Student: What is the target?

Tutor: The antitoxin of a toxin-antitoxin stability system from Alphaproteobacteria, possibly just one domain of it. The site is a largely helical surface rich in acidic side chains.

Student: The target sequence is: MPEIIETTVYRLDELSDGAKDKARAWYREGGFDYGWYDAVYEDFQRIAEILGLNLKTRTVRLMGGGTRQEPCIWFRGFSSQGDGACFESWYSYRKHAPRLIREYAPQNTELHRIADALQAIQRRNFYQLRADASHRGHYYHEYCMSISVERDSPTWQDMTEDAEETIVEALRDLARWLYRQLYREYDYLSSDEVVDETIAANEYTFTEAGRRFG

The starting binder, a nanobody, is: QVQLVESGGGSVQAGGSLRLSCAASGRTIVRYTMAWFRQAPGKERENVAVISRRGDDTYYAESVKGRFTISRDNAKNTVYLQMNSLKPEDTAVYYCAARRYTLFEAYPAKYFHYWGQGTQVTVSS

Backbone model:
Amino acid sequence: MPEIIETTVYRLDELSDGAKDKARAWYREGGFDYGWYDAVYEDFQRIAEILGLNLKTRTVRLMGGGTRQEPCIWFRGFSSQGDGACFESWYSYRKHAPRLIREYAPQNTELHRIADALQAIQRRNFYQLRADASHRGHYYHEYCMSISVERDSPTWQDMTEDAEETIVEALRDLARWLYRQLYREYDYLSSDEVVDETIAANEYTFTEAGRRFG
Amino acid sequence: QVQLVESGGGSVQAGGSLRLSCAASGRTIVRYTMAWFRQAPGKERENVAVISRRGDDTYYAESVKGRFTISRDNAKNTVYLQMNSLKPEDTAVYYCAARRYTLFEAYPAKYFHYWGQGTQVTVSS
């Protein structure tokens, strides 16, 4: 026979400071076992598209028998000096990239600088520069990207002396920018203020001692 | 999978005030940049106001600066637009919009992925 058991439960704002810390710890341990970085990836994919990058994808088999395509983006963070982010992509000239990036992200001067550098070097090479970025090794940072640059010239003209370095540094700068966004997102989502707001918005309840109930 | 529902629209005399609310469900809005847009008949949808995830940065269109205030209450999963000193040219359907974002920007409508159904605001002279 079923029984009814009554238990007093508390909202986060009804807990003592010590119990609040326990509730926050519960959320941090269980609340990030998901793709918390997916919003950063979505933003990055849009930025990459504007700048002329075509991110490579990989096929992942699903348990139910289907497949899906995942972007070739990787990172490791956020505690060691060797941590970072990287990606695999093709790159080619994208018309209007400096204007489009300013429309998309009007306050992000680093992205503006990257777009402007790419536009300037493309102009000096008749917009014929292409690049292929591939990941190599066991680490995930911008120097783990092997970047080859070529000029697709129908008249067999060589690229300018600064073209390779400019493209390579732009793509590495973009990977560094990506890592900073991932770090900022993680730091934001794990702060006491955001954890508290998230607990409240989901209406999670706790025992008086701060243990999850329900 | 954020669902947004606007409320608080209606008819008001010029010089009056209205407060719009946008209730979110399905997911918390703590990760989202939130915005209000409006669309008058025959015109393109325009950004009215944007608020950062914590509410510490705001953007306003020039046509509404000083008259409209965007705010948010993440614990209640709700965004507000306080509209004061209303003018007939403020007449429009007002939409709440959301975008998951790590940077604060004043994005055009095409970069917002979640939208409410809109609420009508009519300002008569």

Tutor: Numbering runs sequentially along each chain, with no antibody scheme. Every structure and outcome here is computed, and none is measured. Each mutant is compared with the parent, the best binder so far.

Student: What comes of serine in place of Tyr101 and aspartate in place of His113, both in the binder's CDR3?

Tutor: Predicted binding is stronger, and this becomes the parent. Tyr101 rests against target Asp43, whereas serine hydrogen-bonds to it, as does the backbone of binder Thr102. That polar pairing seems likelier to help than Asp113, which brings a negative charge near target Glu42.

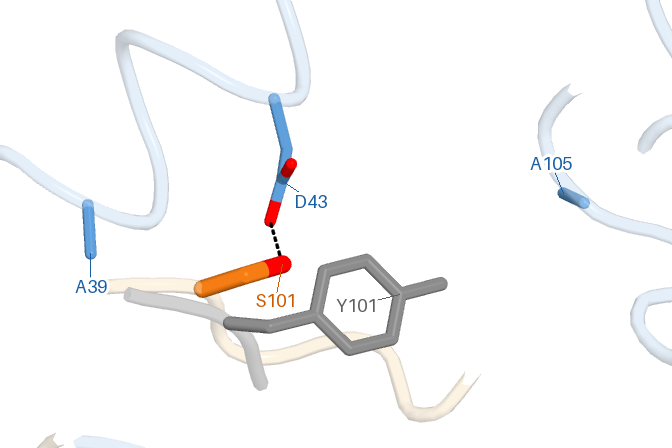
Serine in place of Tyr101 near target Asp43, with the old side chain gray, the new orange and target residues blue. Only one of the repeated predictions is pictured each time, with dashes for its possible hydrogen bonds; the text counts only contacts that most of the models share.

Student: And arginine in place of Lys110, with methionine in place of Tyr111?

Tutor: That mutant is predicted to bind far worse. Neither residue at 110 holds a steady contact. Tyr111 lies against target Arg46 and Tyr104, but methionine keeps only Tyr104, so the ring may matter.

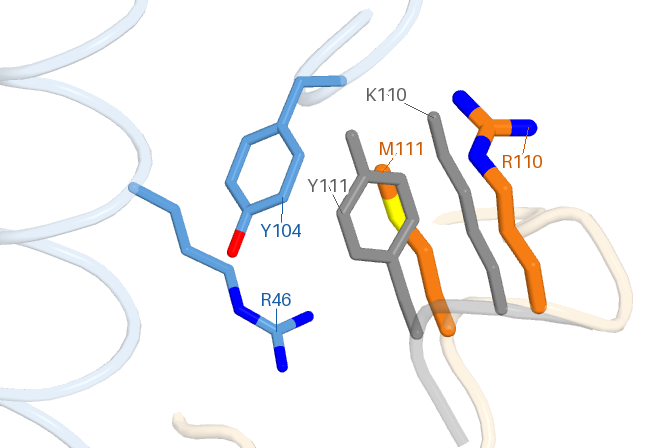
Arginine in place of Lys110 and methionine in place of Tyr111, with target Arg46 and Tyr104.

Student: What about lysine in place of Arg53, in CDR2, and glutamate in place of Arg100, in CDR3?

Tutor: It is expected to be a weaker binder. Lysine preserves the salt bridge to target Glu185. Glutamate gives up Arg100's bridges to target Asp38 and Glu42, making charge reversal beside these acids the likelier cause.

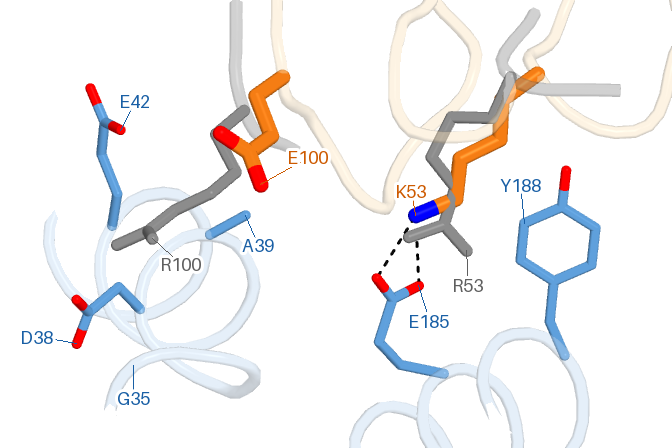
Lysine in place of Arg53 and glutamate in place of Arg100, with target Asp38, Glu42 and Glu185.

Student: Tyrosine in place of Arg99, with methionine in place of Leu103?

Tutor: Predicted binding is much weaker. In the parent, Arg99 bridges to target Asp43 and hydrogen-bonds to target Tyr104, while Leu103 touches Asp43. The mutant has no reliable modelled arrangement, so its contacts cannot explain the drop.

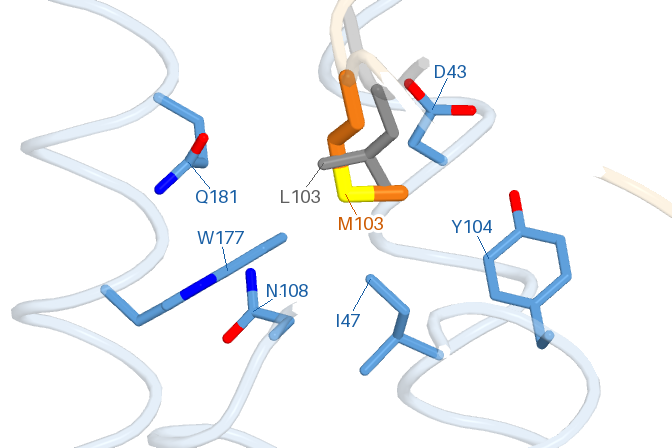
Methionine in place of Leu103, with target Asp43, Ile47 and Trp177.

Student: How does methionine in place of Arg54 fare, alongside asparagine in place of Phe104?

Tutor: The pair is predicted to bind worse. Methionine still lies against target Tyr188, but cannot form Arg54's salt bridges to target Glu193 and Glu197, a plausible cost. Binder Phe104 only grazes the target, and asparagine makes no lasting contact.

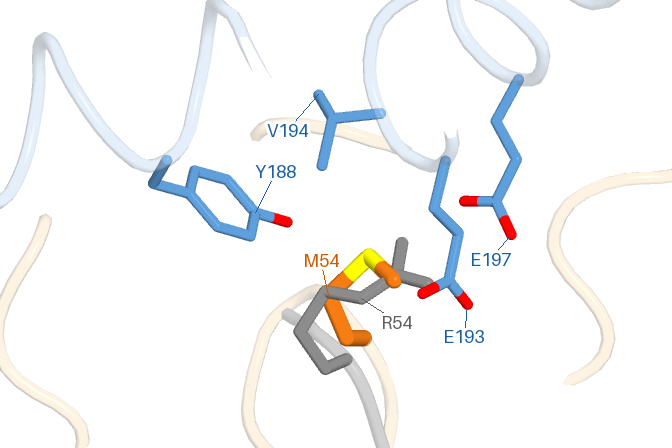
Methionine in place of Arg54, with target Tyr188, Glu193 and Glu197.

Student: Suppose we take lysine in place of Arg54 and tyrosine in place of Ser101?

Tutor: A far weaker binder is expected. The edits replace Arg54, with its two salt bridges, and the serine bonded to target Asp43. The mutant's placement is too uncertain to read new contacts or apportion blame.

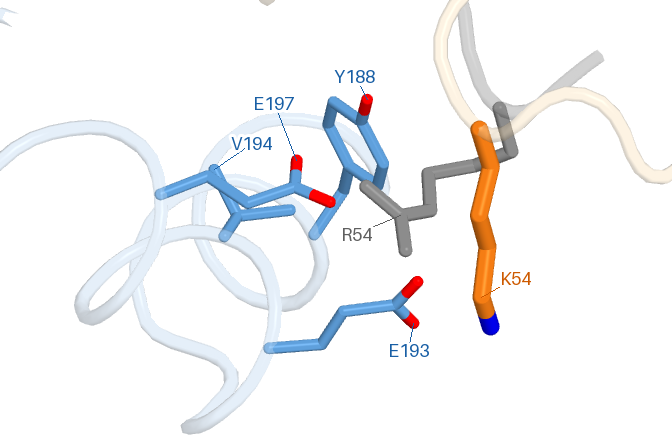
Lysine in place of Arg54, with target Glu193 and Glu197.

Student: Tyrosine in place of Thr28, in CDR1, and phenylalanine in place of Tyr111?

Tutor: Predicted binding is weaker. Tyr28 keeps threonine's contact with target Ala201 but loses Thr198. Phenylalanine, like methionine, retains target Tyr104 and loses Arg46, hinting that tyrosine's hydroxyl helps it reach that arginine.

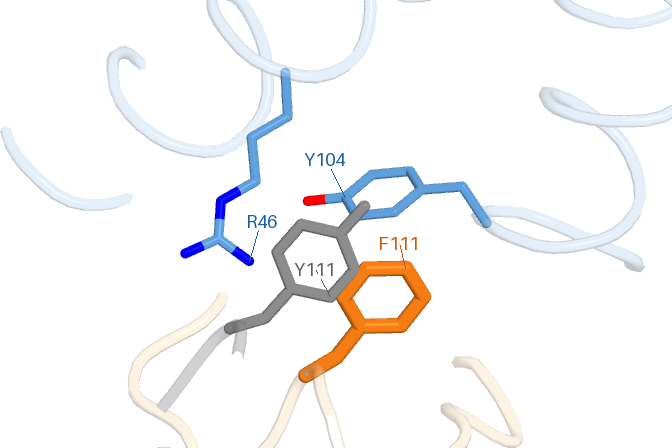
Phenylalanine in place of Tyr111, with target Arg46 and Tyr104.

Student: What happens with threonine in place of Arg100 and tyrosine in place of Ser101?

Tutor: The mutant is predicted to bind much worse. Threonine touches target Ala39 but forms neither of arginine's salt bridges. Tyrosine only brushes target Asp43, which loses its hydrogen bonds from both serine and the binder's Thr102 backbone. Either edit could hurt.

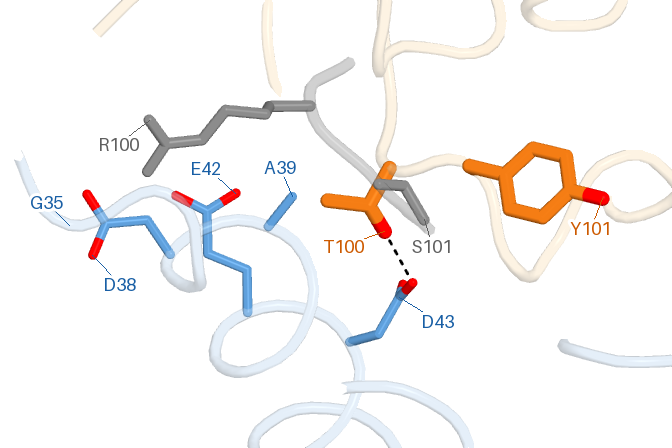
Threonine in place of Arg100 and tyrosine in place of Ser101, with target Asp38, Glu42 and Asp43.

Student: And lysine in place of Arg100, with glycine in place of Ala106?

Tutor: This is expected to be a stronger binder, and it takes over as parent. Lysine drops the bridge to target Glu42 but keeps the one to Asp38 and nestles against it. Binder Arg31 gains a bridge to Asp38 too. Position 106 has no steady contact either way, though glycine might let the loop relax.

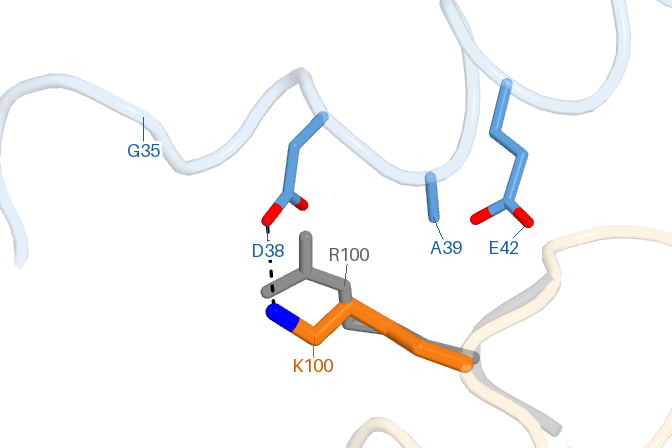
Lysine in place of Arg100, with target Asp38, Ala39 and Glu42.

Student: Arginine in place of Thr102, plus asparagine in place of Asp113?

Tutor: Predicted binding is about the same, so the parent stays. Arginine bonds to target Gln181 and Glu185, but approaches positive Arg184 and loses threonine's side-chain bond to Asp43. Asparagine removes the like charge near target Glu42, while binder Arg99 loses its salt bridge. Gains and losses may cancel.

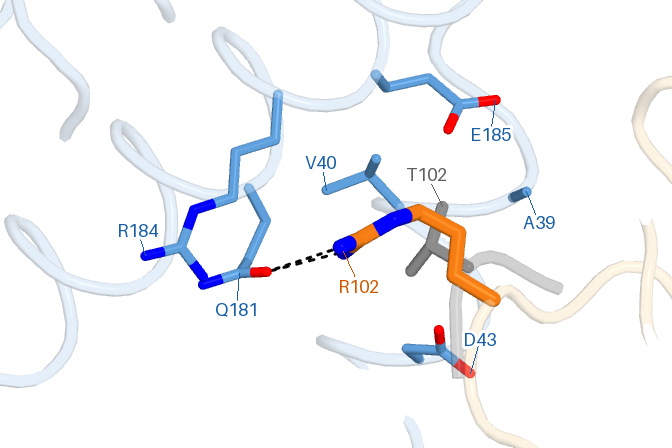
Arginine in place of Thr102, with target Asp43, Gln181, Arg184 and Glu185.

Student: What of asparagine in place of Arg53 and phenylalanine in place of Leu103?

Tutor: Binding is predicted to be far weaker. Phenylalanine adds target Ile47, Ala105 and Trp177 to leucine's contacts. Yet asparagine reduces the salt bridge with target Glu185 to a hydrogen bond, and binder Arg54 and Asn74 both leave target Glu197. Extra packing apparently cannot compensate.

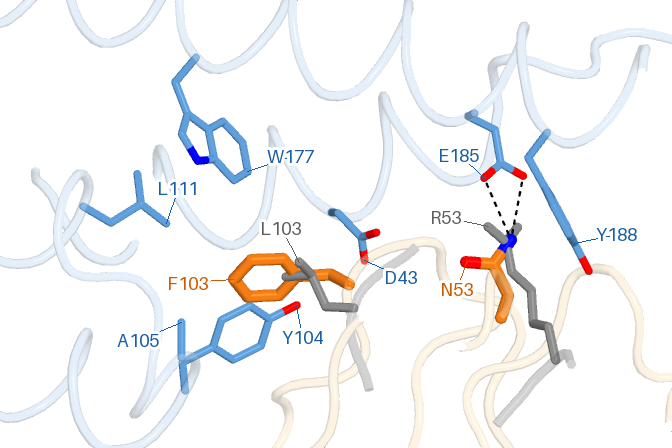
Phenylalanine in place of Leu103 and asparagine in place of Arg53, with target Trp177 and Glu185.

Student: Histidine in place of Arg54, with glutamate in place of Leu103?

Tutor: This mutant is predicted to bind far worse. Histidine hydrogen-bonds to target Glu193, but both salt bridges go. Glutamate bonds to target Asn108 and abandons leucine's packing against Asp43 and Tyr104, perhaps repelled by the aspartate.

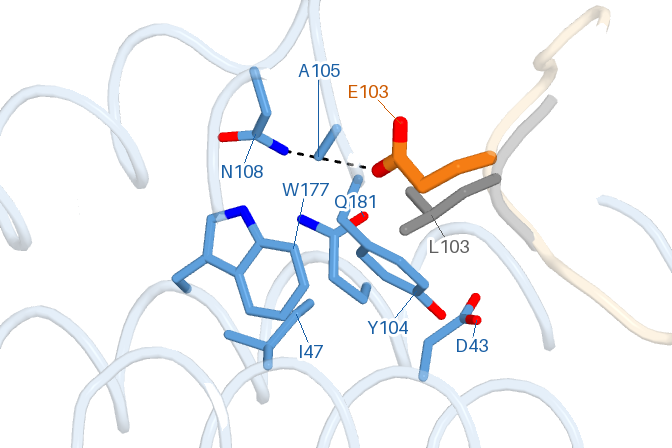
Histidine in place of Arg54 and glutamate in place of Leu103, shown only at position 103, with target Asp43, Tyr104 and Asn108.

Student: Then arginine in place of Val30, with lysine in place of Arg54?

Tutor: Expect a much weaker binder. Arg30 bridges to target Glu197 but loses valine's backbone hydrogen bond to target Tyr188. Lys54 touches Tyr188 and bridges to neither glutamate, suggesting that arginine's reach and broad charged tip matter beyond charge alone.

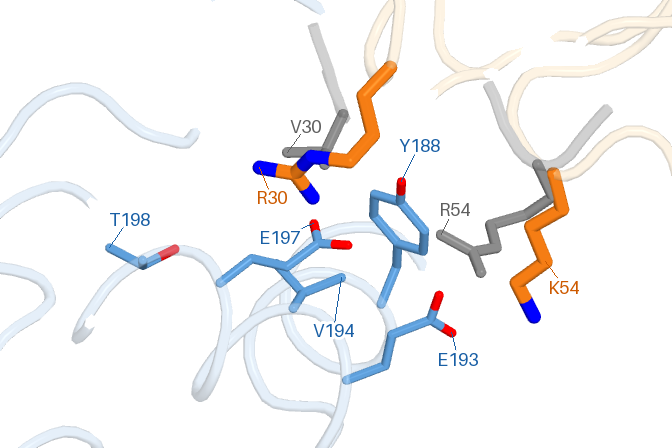
Arginine in place of Val30 and lysine in place of Arg54, with target Tyr188, Glu193 and Glu197.

Student: How about isoleucine in place of Arg31 and tyrosine in place of Glu105?

Tutor: It is predicted to bind better and becomes the parent. Isoleucine merely grazes target Leu189, surrendering arginine's bonds to Trp36, Asp38 and Glu185. Tyrosine keeps glutamate's contact with target Pro106 but not Ala105. These contacts don't explain the gain.

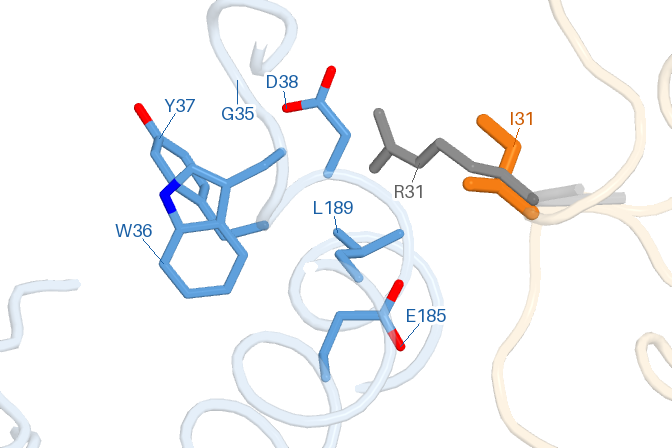
Isoleucine in place of Arg31, with target Trp36, Asp38, Glu185 and Leu189.

Student: Leucine in place of Phe104, with glutamate in place of Tyr105?

Tutor: Predicted binding is weaker. Leucine loses phenylalanine's faint contacts, and glutamate only skims target Pro106, where tyrosine packs. Aromatic rings often sit well against proline, which may contribute.

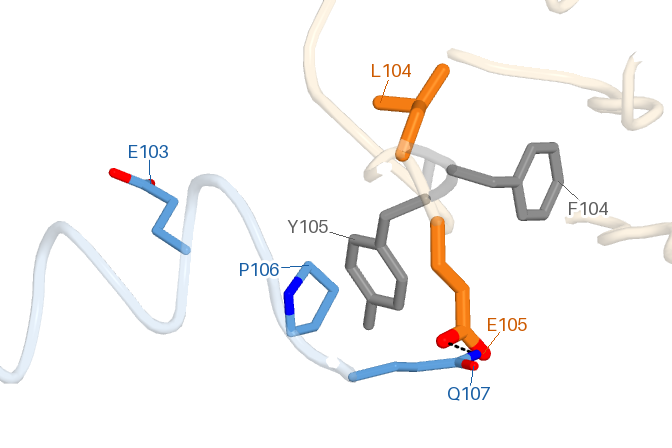
Glutamate in place of Tyr105 and leucine in place of Phe104, with target Pro106 and Gln107.

Student: And glutamine in place of Arg99, again with glutamate in place of Tyr105?

Tutor: Predicted binding is essentially unchanged, and the parent stays. Neither new residue holds a steady contact, so Arg99's bonds and Tyr105's packing disappear. Binder Lys100 switches from target Asp38 to Glu42, and binder Leu103 and Phe104 gain packing, possibly compensating. Neither Arg99 nor Tyr105 looks indispensable.

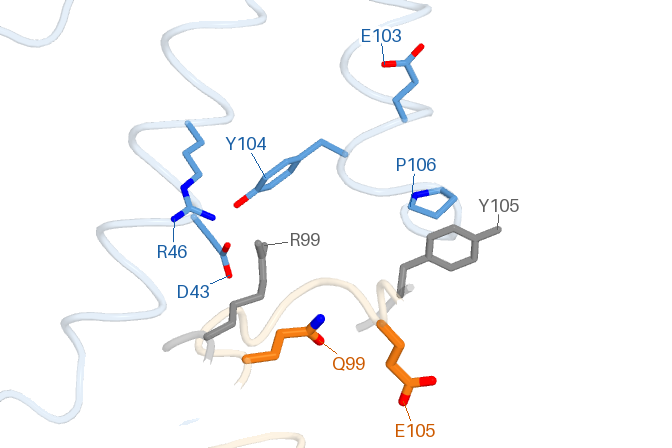
Glutamate in place of Tyr105 and glutamine in place of Arg99, with target Asp43, Tyr104 and Pro106.

Student: Which design is best overall?

Tutor: The current parent, carrying Ile31, Lys100, Ser101, Tyr105, Gly106 and Asp113, is predicted to bind far better than the start. Its sequence is: QVQLVESGGGSVQAGGSLRLSCAASGRTIVIYTMAWFRQAPGKERENVAVISRRGDDTYYAESVKGRFTISRDNAKNTVYLQMNSLKPEDTAVYYCAARKSTLFYGYPAKYFDYWGQGTQVTVSS

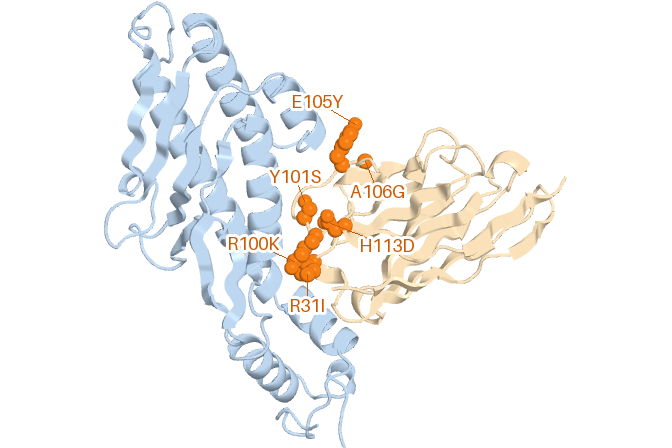
The final complex, target pale blue and binder pale orange, with side chains that differ from the start as orange spheres.

Student: So what does this target want?

Tutor: The edits come in pairs, so single positions are judged by inference. The predictions favor positive charges placed against target acids: binder Arg53 at Glu185, Arg54 at Glu193 and Glu197, and lysine or arginine at 100 beside Asp38. They favor small hydrogen-bonding residues at binder 101 and 102 around target Asp43, with binder Leu103 and Tyr111 against target Tyr104. Binder Val30 and Asn74 add hydrogen bonds to target Tyr188 and Glu197.

They disfavor glutamate at binder 100 or 103, tyrosine at 101, losing the charge at 53, and replacing Tyr111 or Arg54, the latter even with lysine.